# A helical minibinder on a putative pre-16S rRNA nuclease

The starting design is a 68-residue minibinder with three helices, modeled against a putative pre-16S rRNA nuclease from Gammaproteobacteria. It meets the target mainly through its first and third helices.

Target sequence: MNMTIGAGWRTLLGFDYGTRRVGVAAGQTVTSSASPLTVLNNPASVDFWQQLDKLVAEWRPDGFIVGMPLHADGSVGRIAQAAAAFAGELTARYGLQVISVDERLTSWEADQLARDLPAARRDAVAASLILMTYLEGRSA

Starting design: QERSPAREVFLLAIRAFLLADDGDPEEAMEALREAEEFMRSNLSPARQERFAEYFARLRNHFERKARQ

Predicted starting complex, target first:
């Protein structure tokens, strides 16, 4: 897996994958900025992919970031396996690089903010936190 | 923990998202305006241009979201 997206101005979409809902965020590498965008429902459905096509057309990302929801002990459970399959679907559909971020590494002040949110909003904020984890790791 | 311009903008973007989702378009746009001004104050002219392109897309997205 390519851990580095090339230099220059790059737009990214980030994902907090779940089997019922996927949180989506946008970011860009030059200024290390990220923002939640939306939550899309039912990633097994055609409608999900049609809605994601619209976001990809709007944002024209250069790559994708997908969070890996590993178990606390680092083992790969069914949700993490599904997240990996989702990453493969992104590559197959859009032809863009996907970088996975270990969600256990998302720590910071904003993590408390996400925990206090209603579930429907939390997924998009979580996607933005996954993006910020990647962006901060790049500059370290 | 050091407060970088990117982290400040990130928190403001989360606030704008929550306000837009609540149907408060004026408050959401104000939060985004604050984020844009903060980054403009902290970026070189070349980076300001690239940030402005990104931020215009973000504004468009939240305007549509707030009207839903």
């Amino acid at each position: 897996m390519n851990m580095t997206i090339g230099a220059g101005w790059r737009t990214l979409l980030g994902f907090d994958y779940g089997t019922r809902r996927v949180g989506v965020a946008a970011g860009q590498t030059v200024t290390s900025s990220a923002s939640p965008l939306t939550v899309l429902n039912n990633p097994a459905s055609v409608d999900f992919w049609q809605q994601l096509d619209k976001l990809v057309a709007e944002w024209r990302p250069d790559g994708f970031i997908v969070g890996m929801p590993l178990h606390a002990d680092g083992s790969v459970g069914r949700i993490a396996q599904a997240a990996a399959a989702f990453a493969g679907e992104l590559t197959a559909r859009y032809g863009l690089q996907v970088i996975s971020v270990d969600e256990r590494l998302t720590s910071w002040e904003a993590d408390q903010l996400a925990r206090d949110l209603p579930a429907a909003r939390r997924d998009a904020v979580a996607a933005s936190l996954i993006l910020m984890t990647y962006l901060e790791g790049r500059s370290a | 923990q050091e407060r970088s311009p990117a982290r400040e903008v990130f928190l403001l973007a989360i606030r704008a998202f929550l306000l837009a989702d609540d149907g408060d378009p004026e408050e959401a746009m104000e939060a985004l305006r604050e984020a844009e001004e903060f980054m403009r104050s902290n970026l070189s002219p070349a980076r300001q241009e690239r940030f402005a392109e990104y931020f215009a897309r973000l504004r468009n997205h939240f305007e549509r979201k707030a009207r839903q």

Helix 1 lies along the target's helix running through Arg121 and Met132, and reaches the strand around Pro36. Helix 3 crosses the target's strands near Ala26 and Leu37 and rests against its Trp59. All structures and binding effects here are computed estimates, untested by experiment. Each variant is built on, and compared with, the best design so far, called the working design.

## Helix 3 and the surface around Trp59

The first variant changes His61 to Glu. This binder histidine lies against the target's Leu37 and hydrogen-bonds to its backbone. There is reason to expect much weaker binding, and the variant has no reliable placement on the target. Glutamate probably cannot replace a ring that both packs and donates a hydrogen bond, and it brings negative charge near the target's Glu58.

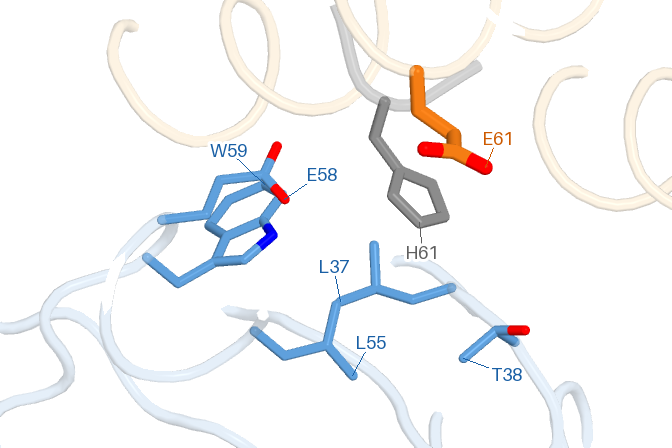
His61 to Glu, overlaid on the earlier pose near target Leu37 and Glu58, with the old side chain gray, the new one orange and target residues blue. In every panel, a dashed line is a polar contact in that particular model; some don't hold up in repeat predictions, and the text doesn't count them.

Next come Arg50 to Met and Arg57 to Met together. Arg50 touches the target's Trp9 and Val30. Arg57 lies on the target's Trp59 and hydrogen-bonds to its backbone, close to the like charge of its Arg60. Predicted binding deteriorates sharply, with no convincing complex. Methionine keeps a long nonpolar chain but cannot donate that hydrogen bond, a plausible cost, although the two substitutions cannot be separated here.

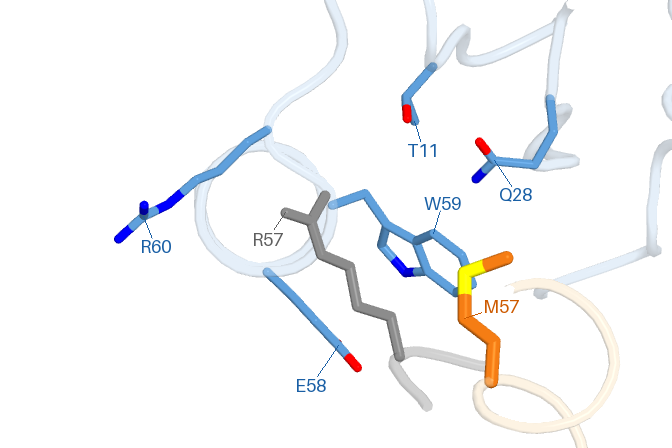
Arg57 to Met, with target Glu58, Trp59 and Arg60.

Tyr54 to Leu alters the middle of helix 3, where the tyrosine covers the target's Ala26, Gly27, Gln28 and Trp59 and hydrogen-bonds to the Ala26 backbone. With leucine in the sequence, affinity is expected to be far lower, and the binder's position becomes uncertain. Glycine and alanine leave a strand exposed to a flat ring, and a shorter, branched side chain probably covers it poorly.

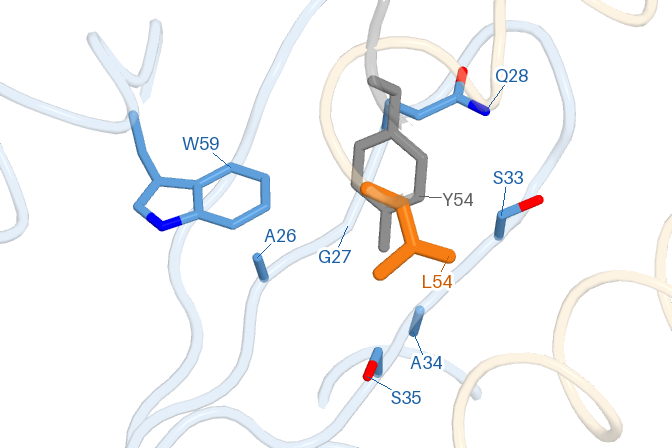
Tyr54 to Leu, overlaid on the earlier pose beside target Ala26, Gly27, Gln28 and Trp59.

## Helix 1 beside Ser128

Phe10 to His changes a binder ring that contacts the target's Ala34, Ala110, Ser128, Leu129 and Met132. The computed verdict is favorable, and this variant becomes the working design. Histidine gives up the alanine contacts, stays against Ser128, Leu129 and Met132, and adds a hydrogen bond to Ser128. The likely benefit is that a serine hydroxyl in an otherwise greasy patch gains a polar partner while still being covered by a ring.

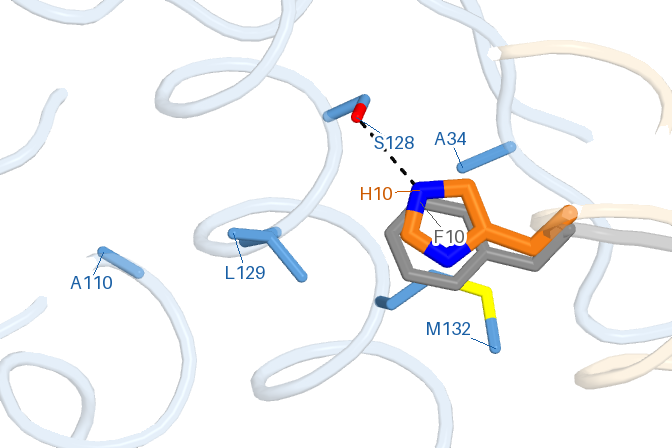
Phe10 to His, with target Ser128, Leu129 and Met132.

## Helix 3 and the salt bridges to Arg121

The following variant combines Leu58 to Tyr with Asn60 to Met. The binder's Leu58 sits against the target's Ser35 and Trp59, whereas Asn60 has no lasting partner on the target. The pair shifts predicted binding very unfavorably, and no dependable arrangement emerges. Tyrosine may be too large for the leucine's space, though the methionine could also contribute.

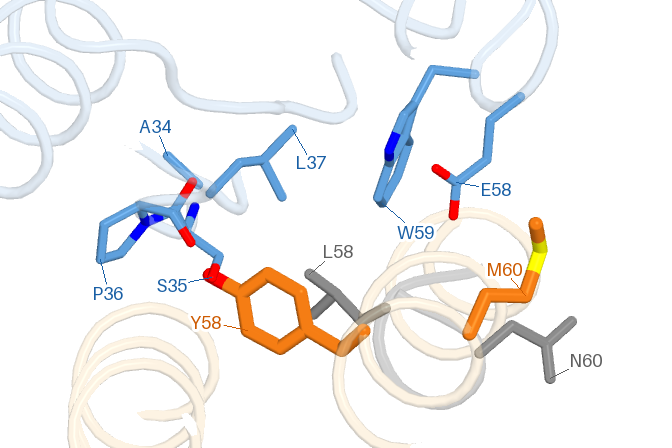
Leu58 to Tyr and Asn60 to Met, overlaid on the earlier pose near target Ser35 and Trp59.

Tyr54 to Ser removes the ring spanning the target's Ala26 to Gln28 strand and Trp59. This binder should bind far less avidly than the working design, according to the model. Serine only grazes the target's Gln28, Thr31 and Ser33. Elsewhere, the binder's Leu11, Arg57 and His61 gain contacts with the target's Leu113, Thr11 and Glu58, respectively, while its Phe17 leaves Arg121. Those rearrangements apparently cannot make up for the missing ring.

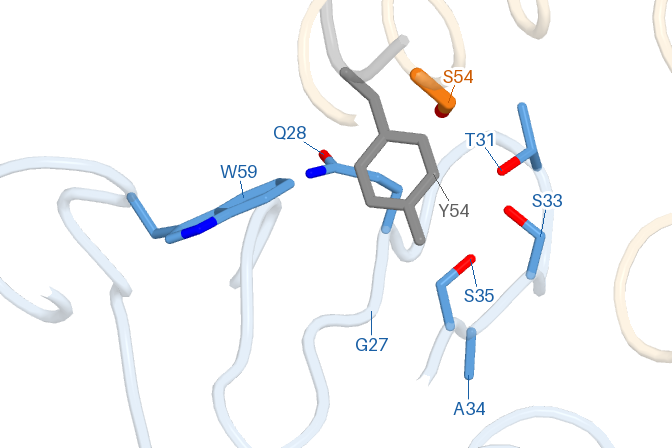
Tyr54 to Ser, with target Gln28, Thr31, Ser33 and Trp59.

Leu58 to Tyr now appears with Asn60 to Arg, again replacing the leucine on the target's Ser35 and Trp59 and an asparagine without stable contacts. Binding is expected to be much weaker, and the complex is poorly defined. A similar result with different residues at position 60 points toward the shared tyrosine, although it is never tested alone.

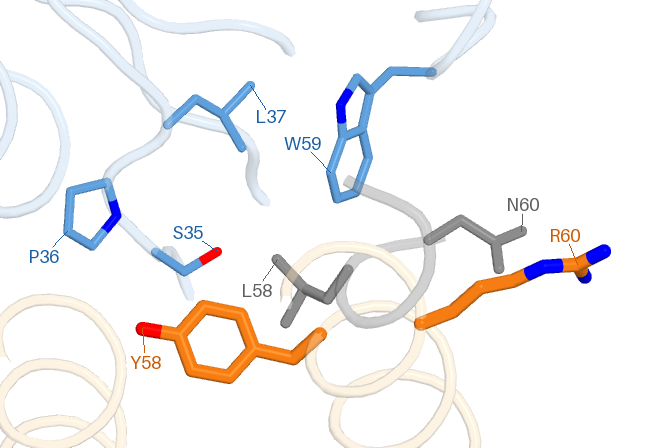
Leu58 to Tyr and Asn60 to Arg, near target Ser35, Pro36 and Trp59.

Asp21 to Ile and Arg57 to Gly affect both contacting helices. Asp21 leans on the target's Arg121 and forms a salt bridge with it, while Arg57 holds the target's Trp59. Modeled binding falls steeply, leaving no trustworthy position for the binder. Isoleucine cannot pair with a charge and glycine has no side chain, so either could be responsible.

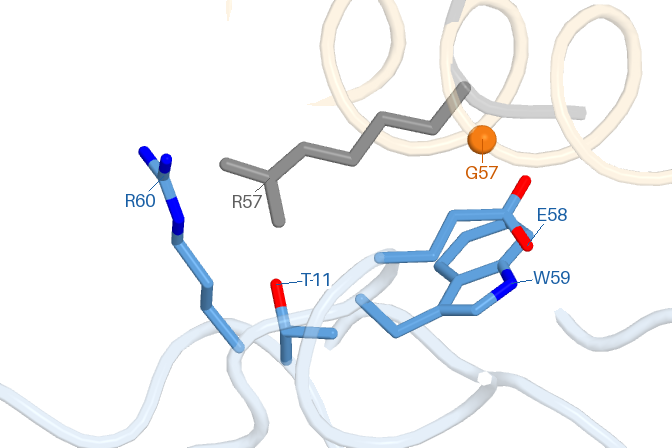
Arg57 to Gly, overlaid on the earlier pose near target Trp59 and Arg60.

Another variant pairs Asp22 to Gln with Arg50 to His. Asp22 also forms a salt bridge with the target's Arg121. In the working design, Arg50 touches the target's Val30 and makes a backbone hydrogen bond with its Gln28. With both substitutions, predicted affinity is about unchanged, and neither is carried forward. Gln22 loses the bridge. His50 keeps the Gln28 bond and trades Val30 for packing and a hydrogen bond with the target's Arg10, while the binder's His10 picks up Ala34. Both positions may be tolerant, or a gain may offset a loss.

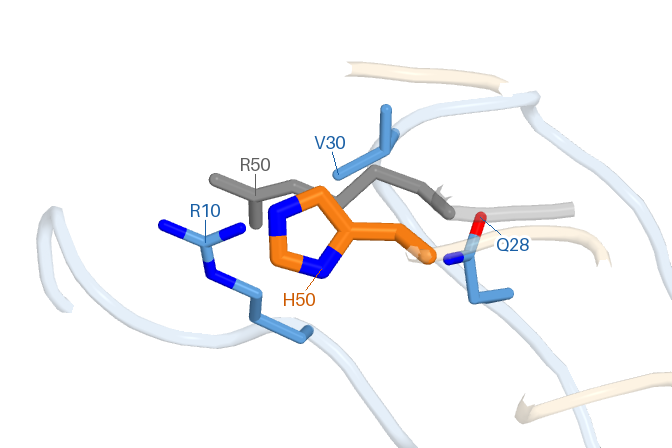
Arg50 to His, with target Arg10, Gln28 and Val30.

Tyr54 to Asp puts a short acid in place of the ring over the target's Ala26, Gly27, Gln28 and Trp59. The predicted verdict is unfavorable. Aspartate keeps only Gln28, and the binder's Arg57 loses its hydrogen bond to the Trp59 backbone, suggesting that the ring also helps position its neighbor. The contacts do not explain why this penalty is milder than serine's.

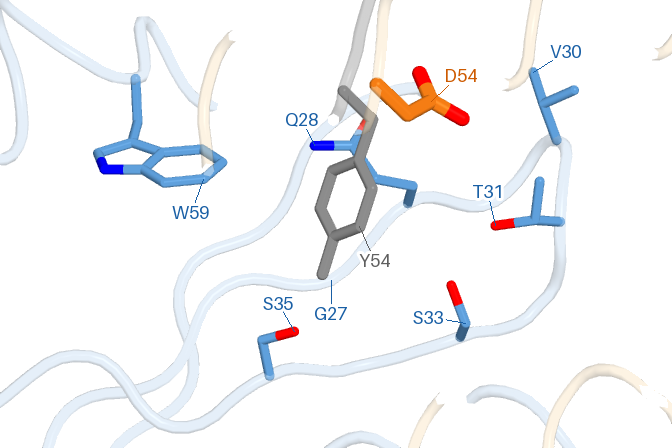
Tyr54 to Asp, with target Gly27, Gln28 and Trp59.

Arg57 to Gly is then made alone, removing the side chain that lies on the target's Trp59 and bonds to its backbone. It shifts computed binding strongly for the worse, with no settled binding mode. Lost contacts and glycine's tendency to loosen a helix may both contribute. This substitution is enough to account for the earlier result with Asp21 to Ile, so the isoleucine's own effect remains unknown.

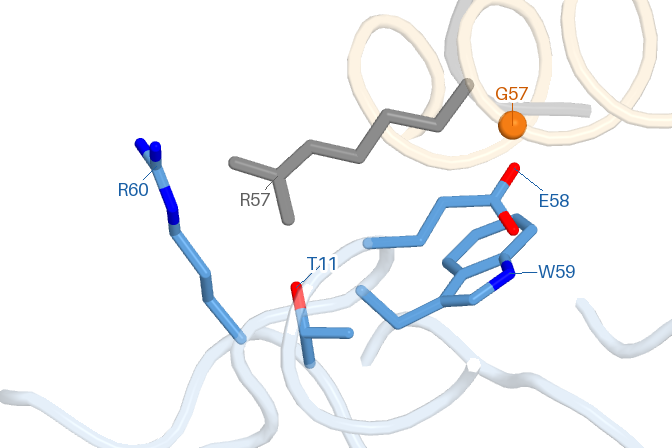
Arg57 to Gly alone, overlaid on the earlier pose near target Glu58, Trp59 and Arg60.

Arg57 to Tyr places an aromatic ring at that same contact with the target's Trp59. The variant is predicted to bind much less avidly, and its orientation is unresolved. Bulk alone seems insufficient. Taken with methionine and glycine, the result suggests that the site suits arginine's flexible reach and hydrogen-bond donors, despite the target's nearby Arg60.

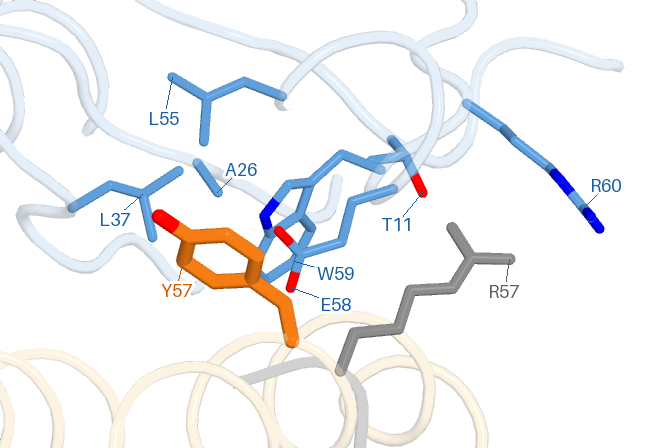
Arg57 to Tyr, overlaid on the earlier pose near target Thr11, Trp59 and Arg60.

## The nonpolar face of helix 1

Arg7 to Ile accompanies Phe17 to Val. Arg7 contacts the target's Glu136 and forms a salt bridge with it. Phe17 nestles among the target's Pro36, Leu37, Arg121, Ala124 and Val125. There is reason to expect far weaker binding, and the modeling gives no credible complex. The pair removes a charge partner and shrinks a ring that spans strand and helix, and both substitutions introduce beta-branched residues, which suit helices poorly. Their separate costs are unknown.

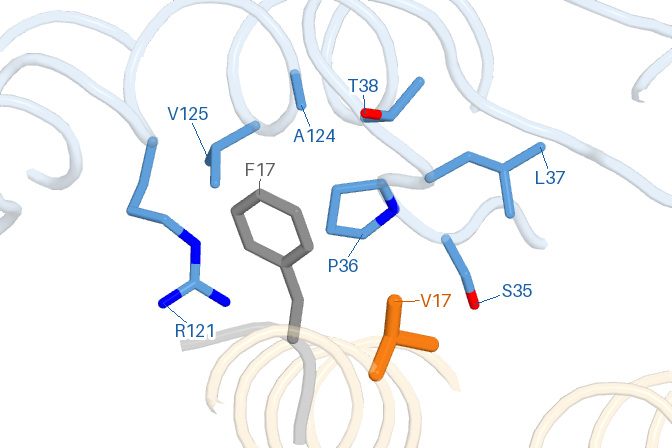
Phe17 to Val, with target Pro36, Leu37, Arg121, Ala124 and Val125.

Phe17 to Leu revisits that pocket, together with Lys65 to Glu, at a helix 3 position that only brushes the target's Leu37 and Thr38. Predicted binding worsens greatly, again without a reliable placement. Lysine's marginal contact makes the lost ring the likelier cause, consistent with the valine variant, but the charge reversal cannot be excluded.

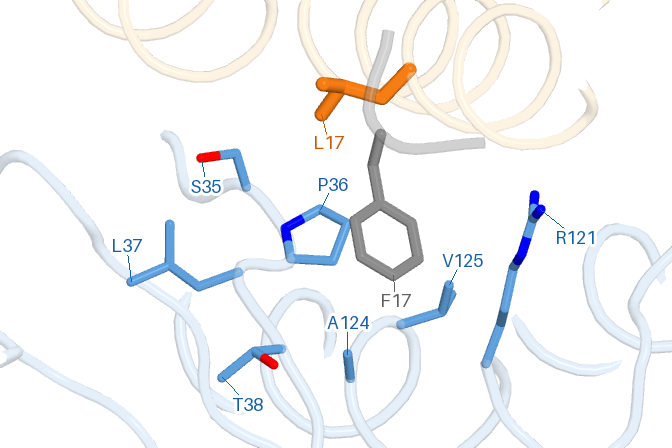
Phe17 to Leu, with target Pro36, Leu37, Ala124 and Val125.

Leu18 to Pro replaces a side chain resting on the target's Leu117 and Arg121. With proline present, expected affinity is far lower and the binder finds no clear resting place. Proline lacks the backbone NH that a helix needs, so it probably distorts helix 1 beside Phe17. The result therefore says little about leucine's own contacts.

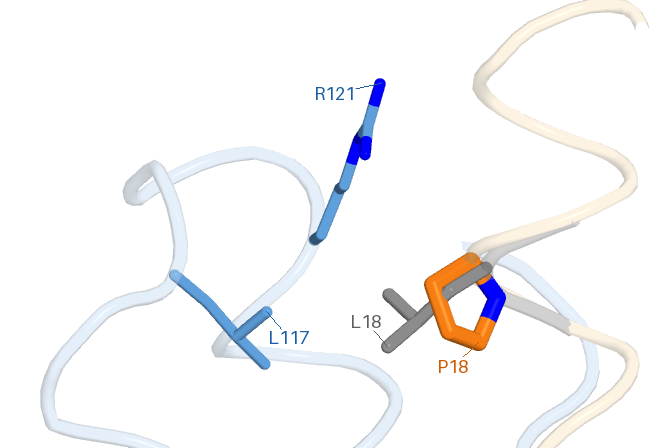
Leu18 to Pro, overlaid on the earlier pose beside target Leu117 and Arg121.

## Helix 2 and the length of helix 3

Pro25 to Leu is combined with Tyr54 to Phe. Pro25, in helix 2, has no persistent target contact, while Tyr54 covers the target's strand and Trp59 and hydrogen-bonds to the Ala26 backbone. The modeled verdict is favorable, and both substitutions enter the working design.

Phe54 loses the hydrogen bond but keeps the target's Ala26, Gly27, Gln28 and Trp59 and adds Ser33. The binder's Arg47 gains a hydrogen bond to the target's Val30 backbone, and Leu25 stays clear of the interface. Alongside leucine, serine and aspartate at position 54, this suggests that the ring matters and the hydroxyl is dispensable. Leu25 could act through the binder's fold, so neither substitution can take sole credit.

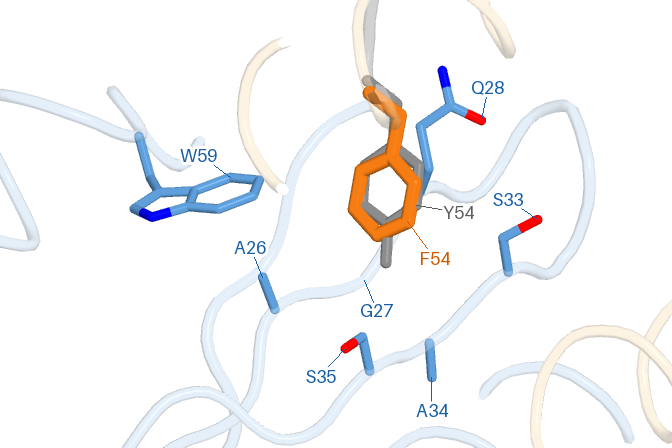
Tyr54 to Phe, with target Ala26, Gly27, Gln28, Ser33 and Trp59.

Asn60 to Arg is next paired with Arg64 to Lys. Asn60 makes no regular target contact, and Arg64 forms a salt bridge with the target's Glu58. Predicted binding stays about where it was, so the working design is retained. Lys64 preserves the bridge and the binder's Arg60 finds no steady partner. Either positive residue seems adequate at 64, and the apparent tolerance of arginine at 60 further implicates tyrosine in the Leu58 variants.

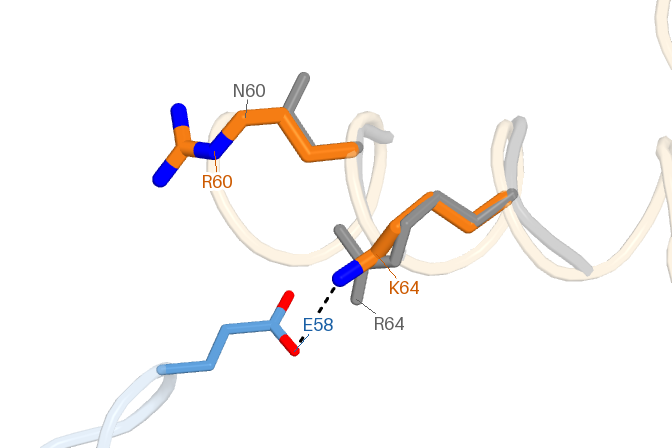
Arg64 to Lys and Asn60 to Arg, with target Glu58.

## What this target wants from a binder

The best design carries Phe10 to His, Pro25 to Leu and Tyr54 to Phe. It is predicted to bind far better than the starting design, with a confidently modeled interface.

Final design: QERSPAREVHLLAIRAFLLADDGDLEEAMEALREAEEFMRSNLSPARQERFAEFFARLRNHFERKARQ

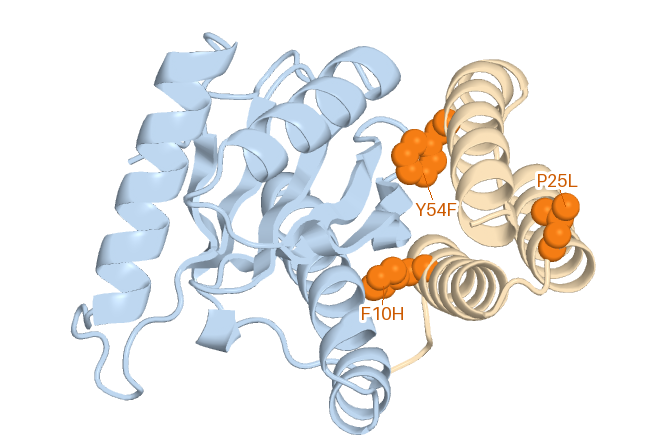
The final complex, with the target pale blue, the binder pale orange and side chains that differ from the start as orange spheres.

On helix 1, the predictions favor histidine at position 10, where it can pack and hydrogen-bond to the target's Ser128. They also point to phenylalanine at 17, between the target's Pro36 and Val125, although that evidence comes from paired substitutions.

On helix 3, they favor an aromatic ring at 54 over the target's Ala26 to Gln28 strand, with phenylalanine in the best design. Arginine at 57 and histidine at 61 each combine packing with a hydrogen bond to the target's backbone, at Trp59 and Leu37 respectively. Leucine appears to be a suitable size at 58.

Around these positions, the best model pairs binder Arg7 with target Glu136, Asp21 and Asp22 with Arg121, and Arg64 with Glu58. Positions 22, 50, 60 and 64 seem to allow some variation, at least in the pairs tried. The predictions argue against smaller, nonaromatic residues at 17 or 54, tyrosine at 57 or 58, glutamate at 61, glycine at 57 and proline at 18.